# A nanobody interface with a putative Se/S carrier protein

The target is a putative Se/S carrier protein-like domain-containing protein from Clostridium: MYKNEQSQCLLVFASRNQAVFLFNKLIKKGYKVKLISTPCSISAGCTQSIKFMENDIQAIMAEAKNSNMIIKGIYQITKNGAKYSYIKII

The starting binder is a nanobody (VHH): EVQLVESGGGLVQTGGSLRLSCTASGSDFSFKVMGWYRQVPGTQYELVAGILSSGKLNYEDSVKGRFTISRDNAKNTLYLQMNSLKPEDTGMYYCAGISAKTNRLSWGQGTQVTVSS

Here is the predicted structure of the unmutated complex.
Amino acid sequence: MYKNEQSQCLLVFASRNQAVFLFNKLIKKGYKVKLISTPCSISAGCTQSIKFMENDIQAIMAEAKNSNMIIKGIYQITKNGAKYSYIKII
Amino acid sequence: EVQLVESGGGLVQTGGSLRLSCTASGSDFSFKVMGWYRQVPGTQYELVAGILSSGKLNYEDSVKGRFTISRDNAKNTLYLQMNSLKPEDTGMYYCAGISAKTNRLSWGQGTQVTVSS
């Protein structure tokens, strides 16, 4: 009955501008991504992160490399009941 | 520290085949995500084929049916079988992976593939 959301990841940046720039590039290339506020458990600042499906991680990594992005990490999103947790995988 | 070393590149005619190998050095090799990327100098890197932690395979559309990615866990070696090669497959091919032990991304130095008409 319940759908599992554990296939999603966050790409976290040091700056809001980097997140917005790469997000727009990814949308233009047809990737299914969302721009969200970085969870407080990861960063206390006013930063943004890109949410994407784990199946796209290799393509996302290539695009970050192509754009010379400085990323803080990639986190796997895990839902246990009503709570989300974030496990750093890069 | 894990090092990725590619081999098997070379010059081949259109329609030919090559098999690329990527071998990890080190006593504690374990990768949860591995793949092959390619670049023509002055252009962008693109994913050619990959194996996700779930075991799911990803292929770029232009190589589907022609290329096959596989992994030999006993030898810690990733392969890319490249058949029906075309001039547009020419480029530098890189192996990359994410270590399950360290969560570090490693890139190889690349192996050149040149397909002549």

The starting site spans helical target residues, chiefly Asn55, Gln58, Met61, Ala62, Lys65 and Asn66, and the strand residues Lys88, Ile89 and Ile90. The binder meets it with its framework and all three CDR loops. Numbering is sequential along each chain, and all edits are to the binder. All structures and binding effects here are computed, not measured. Each design is compared with the reference, the best design so far.

## CDR2 and CDR3 at the helix and strand

The first design combines L52V, I98T and N103D. Binder Leu52 contacts target Asn55 and Gln58, binder Ile98 contacts target Met61 and Ile90, and binder Asn103 hydrogen-bonds to the target Lys88 backbone. Should these edits be adopted, the target is expected to be held more weakly. No reliable pose emerges, though reduced hydrophobic surface is a plausible cause.

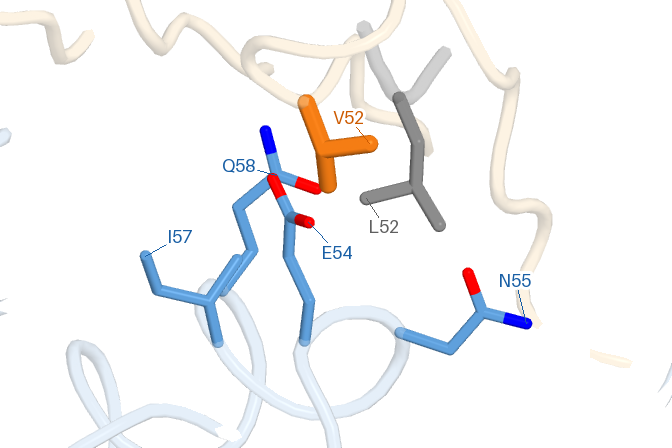
L52V beside target Asn55 and Gln58, with the old side chain gray, the new one orange and target residues blue. Throughout, dashed lines are the polar contacts of just the one model drawn; a bond that most other predictions lack is treated as absent in the text.

S53I and A100I replace a serine that grazes target Glu54 and an alanine with no steady contact. Carrying both, the modelled complex appears more stable, and this design becomes the reference. Neither isoleucine adds a contact, so the gain is unexplained.

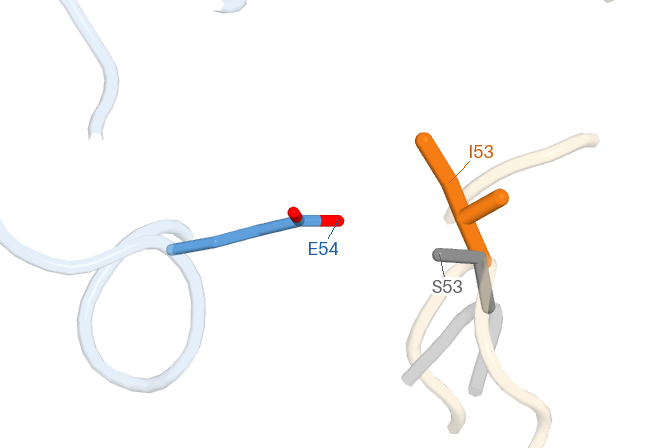
S53I beside target Glu54.

I51Y and I98L replace isoleucines that respectively brush target Gln58 and rest on target Ile90. The predicted call is that binding is sharply down. Binder Tyr51 makes a backbone hydrogen bond to target Gln58, and the leucine retains target Ile90. However, binder Asn103 loses target Lys88 and Ile89, which may loosen the hold on the strand.

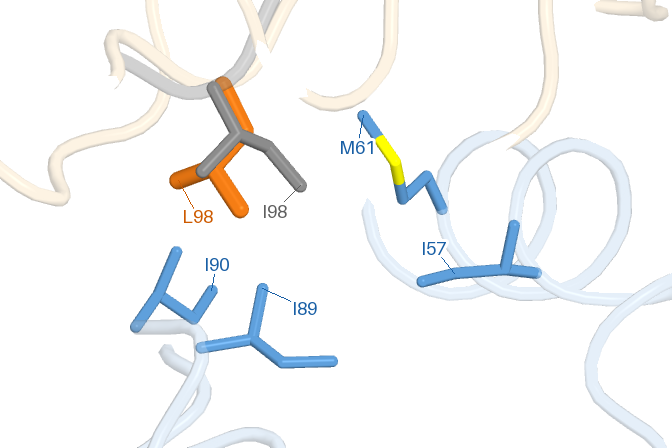
I98L among target Ile57, Met61, Ile89 and Ile90.

I51Y is next paired with R104T, which replaces an arginine lacking steady contact. What follows for predicted binding is enhancement, and both edits are kept. The backbone bond to target Gln58 returns, binder Val33 reaches target Ile57, and binder Ile53 reaches target Ile57 and Ile89. This hydrophobic packing may outweigh the lost bond to target Lys88.

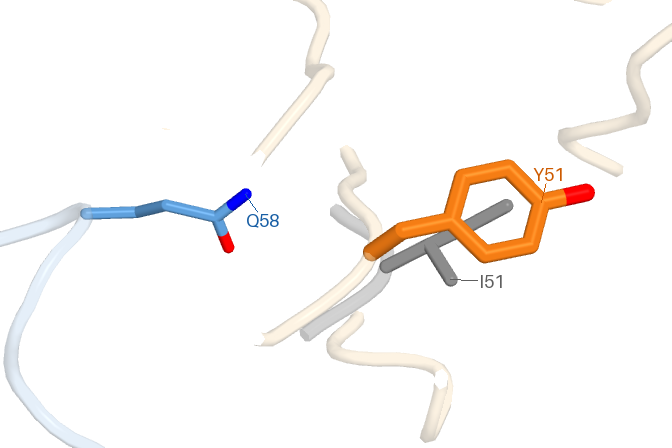
I51Y beside target Gln58.

## CDR2 around target Glu54 to Gln58

Y51I, I53S and L57I alter that tyrosine, the isoleucine lying against target Glu54, Ile57 and Ile89, and a leucine without steady contact. In terms of predicted binding, this is a large step backward. Binder Ile51 lacks the backbone bond, Ser53 makes no steady contact, and binder Asn58 loses a hydrogen bond to target Gln58. CDR2 seems to disengage, although no edit is isolated.

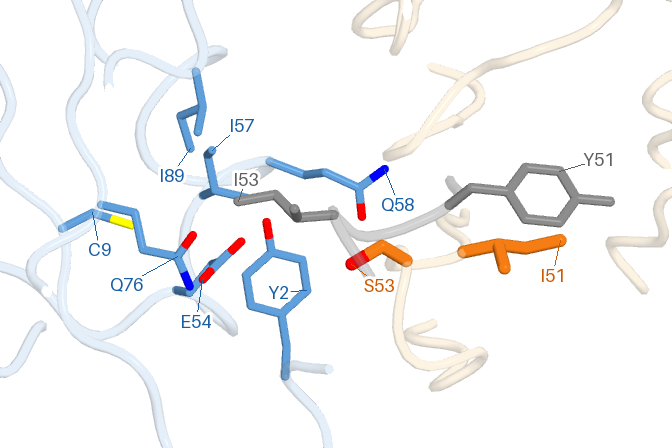
I53S and Y51I near target Glu54, Ile57, Gln58 and Ile89.

S30N and L52N replace a serine without steady contact and the leucine resting on target Asn55. In silico, this variant's affinity declines relative to the reference. Binder Asn52 hydrogen-bonds to target Asn55, but binder Asn58 loses its bond to target Gln58 and binder Asn103 leaves target Ile90. The new polar contact apparently does not repay these losses.

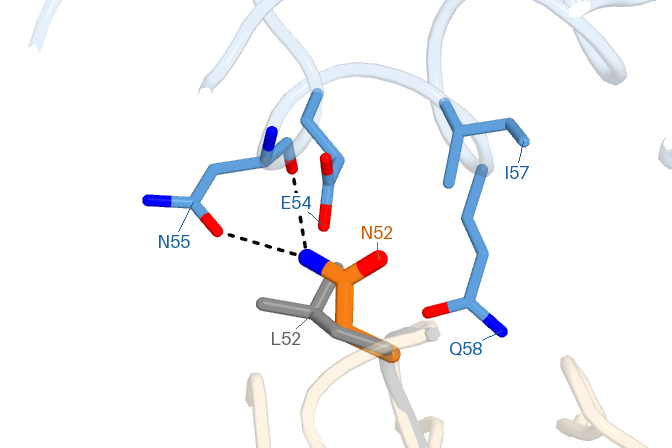
L52N beside target Asn55 and Gln58.

## CDR3 and CDR1 around target Met61

S54T, I98L and L105I replace a serine skimming target Glu54, an isoleucine on target Ile89 and Ile90, and a leucine on target Met61. Should they be adopted, the target is predicted to be held more tightly, so all three enter the reference. Binder Leu98 contacts target Met61, Ile74 and Ile90, binder Ile105 contacts target Met61 and Ile71, and binder Val33 gains a backbone bond to target Gln58. Changed branching may fit this nonpolar patch better. Since I98L fares badly in its earlier pairing, its value probably depends on context.

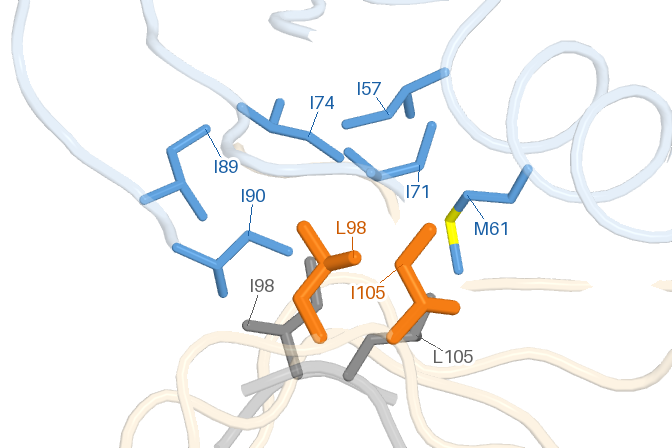
I98L and L105I among target Met61, Ile71, Ile74 and Ile90.

V33T and L98F change the valine on target Ile57 and Gln58 and the leucine in that patch. With them, the modelled complex appears far less stable than the reference. The threonine hydrogen-bonds to target Gln58, but the valine's packing and the backbone bond from binder Met34 disappear. The phenylalanine retains only target Ile90, suggesting a poor fit.

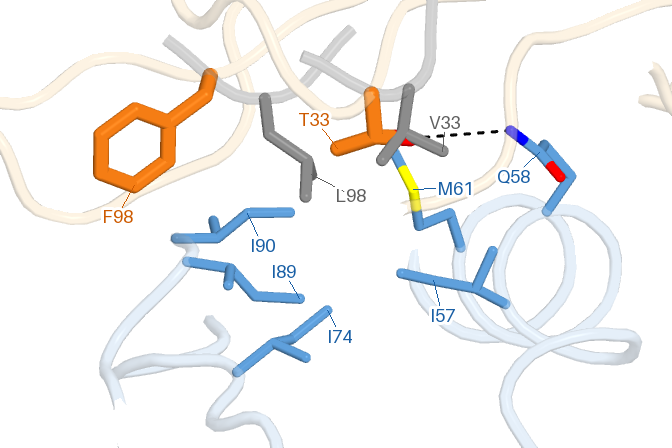
L98F and V33T near target Ile57, Gln58, Met61 and Ile90.

V33S, L98F and N103V alter the same two residues and the asparagine touching target Ile90. Here the computed call is that binding is steeply down. Binder Phe98 now contacts target Ile57, Met61, Ile74 and Ile90, and binder Val103 keeps target Ile90. Binder Ser33 retains the backbone bond but loses its packing, which may matter more than the ring's broad contact.

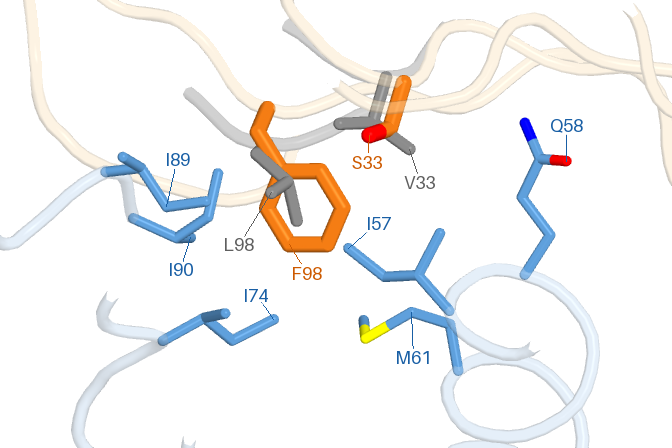
L98F and V33S near target Ile57, Gln58, Met61 and Ile74.

The binder is next changed by L98V, in the nonpolar patch, and T104S, at a threonine grazing target Ile90. Severe impairment of predicted binding follows. Binder Val98 reaches only target Ile90, the serine makes no steady contact, and binder Ile105 trades target Ile71 for Ile90. Valine is probably too short to span the patch.

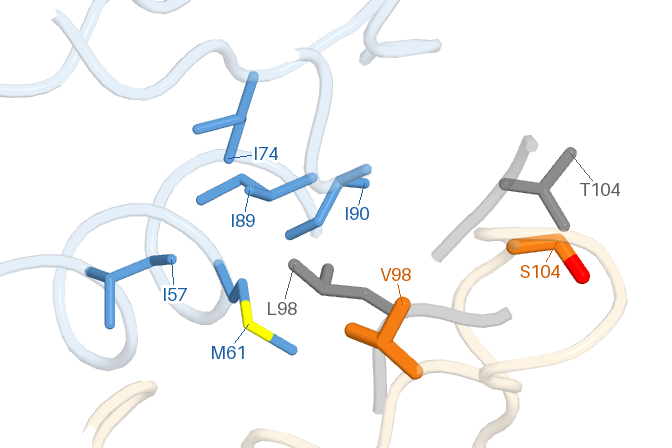
L98V and T104S near target Met61, Ile74 and Ile90.

## The loops across the helix and strand

G50L and I105S replace a glycine just touching target Gln58 and the isoleucine on target Met61 and Ile71. For predicted binding, the pair is a major step backward. The pose is uncertain, but leucine could crowd the helix, while serine gives up nonpolar surface.

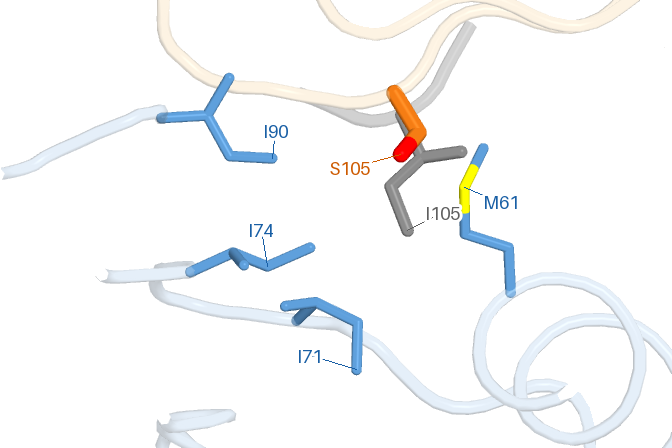
I105S, laid onto the earlier design's pose, near target Met61 and Ile71.

I53S and T104K replace the isoleucine on target Glu54, Ile57 and Ile89 and the threonine beside target Ile90. Computed affinity declines relative to the reference. The serine hydrogen-bonds to target Glu54, and the lysine remains peripheral. Lost hydrophobic packing is the likelier cause.

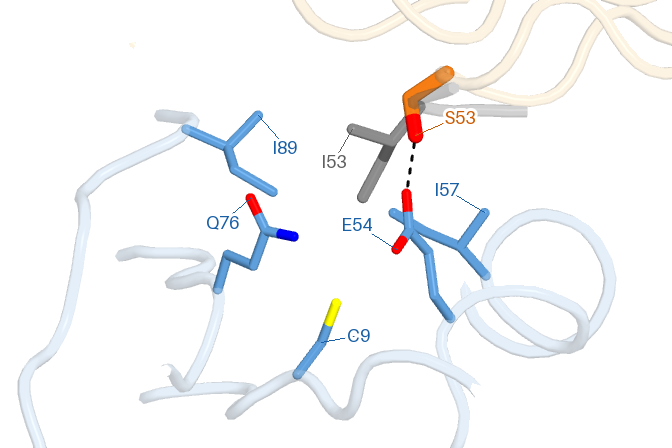
I53S near target Glu54, Ile57 and Ile89.

G97D and N103H replace a glycine brushing target Met61 and the asparagine on target Ile90. Should these be adopted, the target is expected to be held much more weakly. The histidine adds target Lys88, but the aspartate finds no steady partner, and binder Val33 and Asn58 lose their bonds to target Gln58. A charge beside the nonpolar patch may disturb the fit.

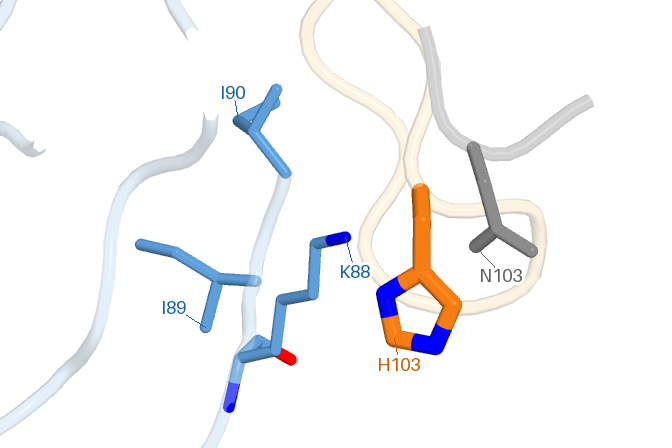
N103H near target Lys88, Ile89 and Ile90, with the old binder laid onto the new pose.

I53S and L98I restore starting residues at positions touching target Glu54, Ile57 and Ile89, and target Met61, Ile74 and Ile90, respectively. Carrying both, the modelled complex appears much less stable. The serine only skims target Glu54, binder Ile98 misses target Ile74, and binder Ile105 leaves target Ile71. Poorer packing in both loops probably contributes.

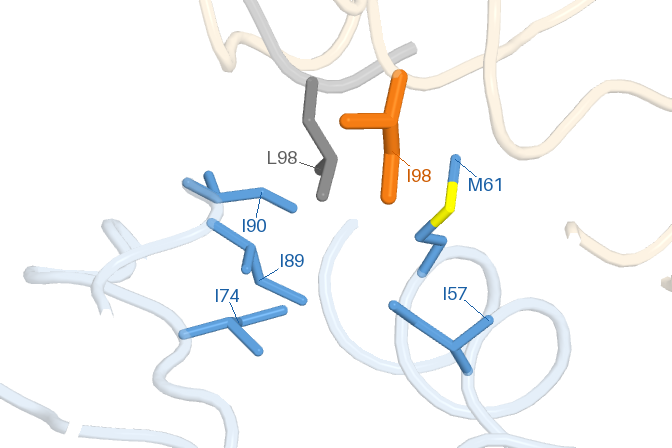
L98I among target Ile57, Met61, Ile74 and Ile90.

## CDR1 and CDR2 at target Asn55 and Gln58

G50L and L52Y replace the glycine beside target Gln58 and the leucine on target Asn55. The prediction is that binding is down substantially. No dependable pose is found, so crowding by the larger side chains is only a possibility.

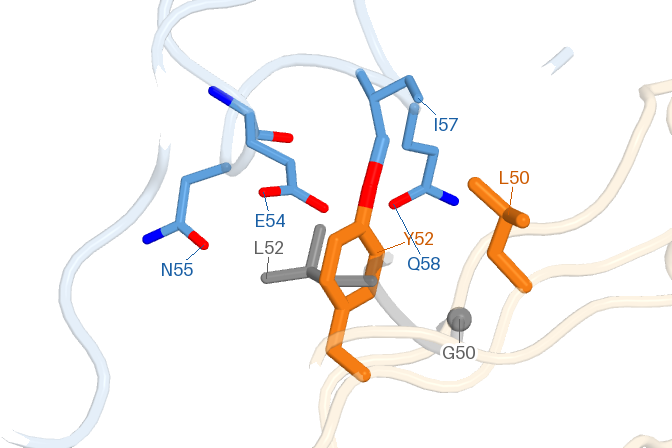
L52Y and G50L near target Asn55 and Gln58.

V33I, at the valine contacting target Ile57 and Gln58, is combined with L52Y. What follows for modelled binding is marked impairment. The pose is again unresolved. The tyrosine is shared with the preceding design and may fit poorly, but neither design isolates it.

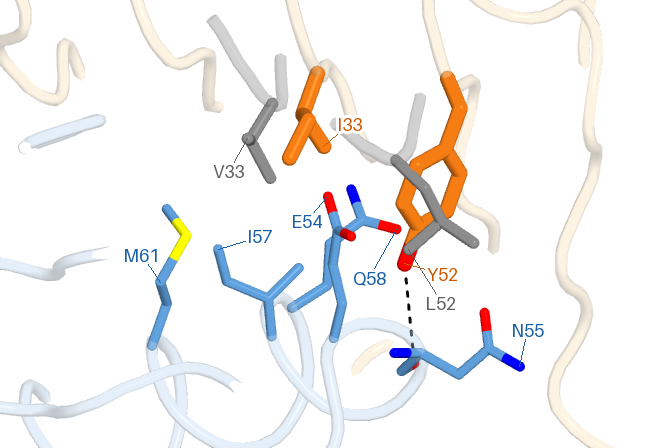
V33I and L52Y near target Asn55, Ile57 and Gln58.

## The interface as a whole

The best design carries I51Y, S53I, S54T, I98L, A100I, R104T and L105I. Its interface is confidently modelled, and its predicted binding is far better than that of the start.

Its sequence is: EVQLVESGGGLVQTGGSLRLSCTASGSDFSFKVMGWYRQVPGTQYELVAGYLITGKLNYEDSVKGRFTISRDNAKNTLYLQMNSLKPEDTGMYYCAGLSIKTNTISWGQGTQVTVSS

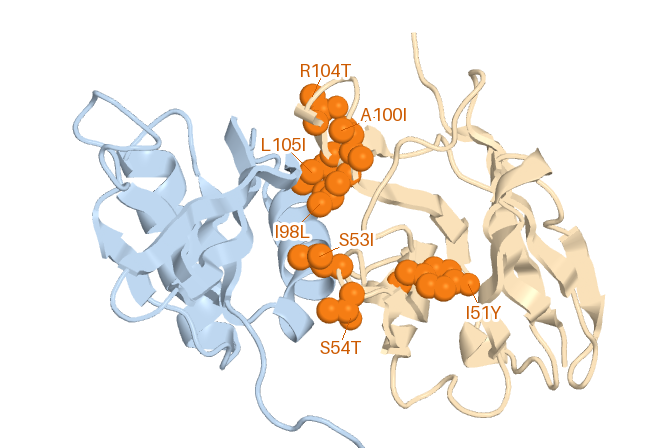
The final complex, with the target pale blue, the binder pale orange and side chains that differ from the start as orange spheres.

The predictions favor hydrogen bonds around target Gln58, supplied by binder Asn58 and the backbones of binder Val33, Met34 and Tyr51. The unedited framework residues Tyr37, Gln44, Tyr45, Leu47 and Trp107 together cover target Lys29, Gln58, Ala62, Lys65 and Asn66.

Around these bonds, they favor aliphatic side chains of particular shapes. Binder Leu98 and Ile105 together span target Met61, Ile71, Ile74 and Ile90. Binder Val33 and Ile53 meet target Ile57, and binder Leu52 rests on target Asn55.

They disfavor designs with polar residues at binder positions 33, 52, 53 or 105, replacements for Leu98 once Ile105 is present, or the larger residues tried at binder Gly50 and Gly97. Because every design combines edits, these positional preferences remain inferences.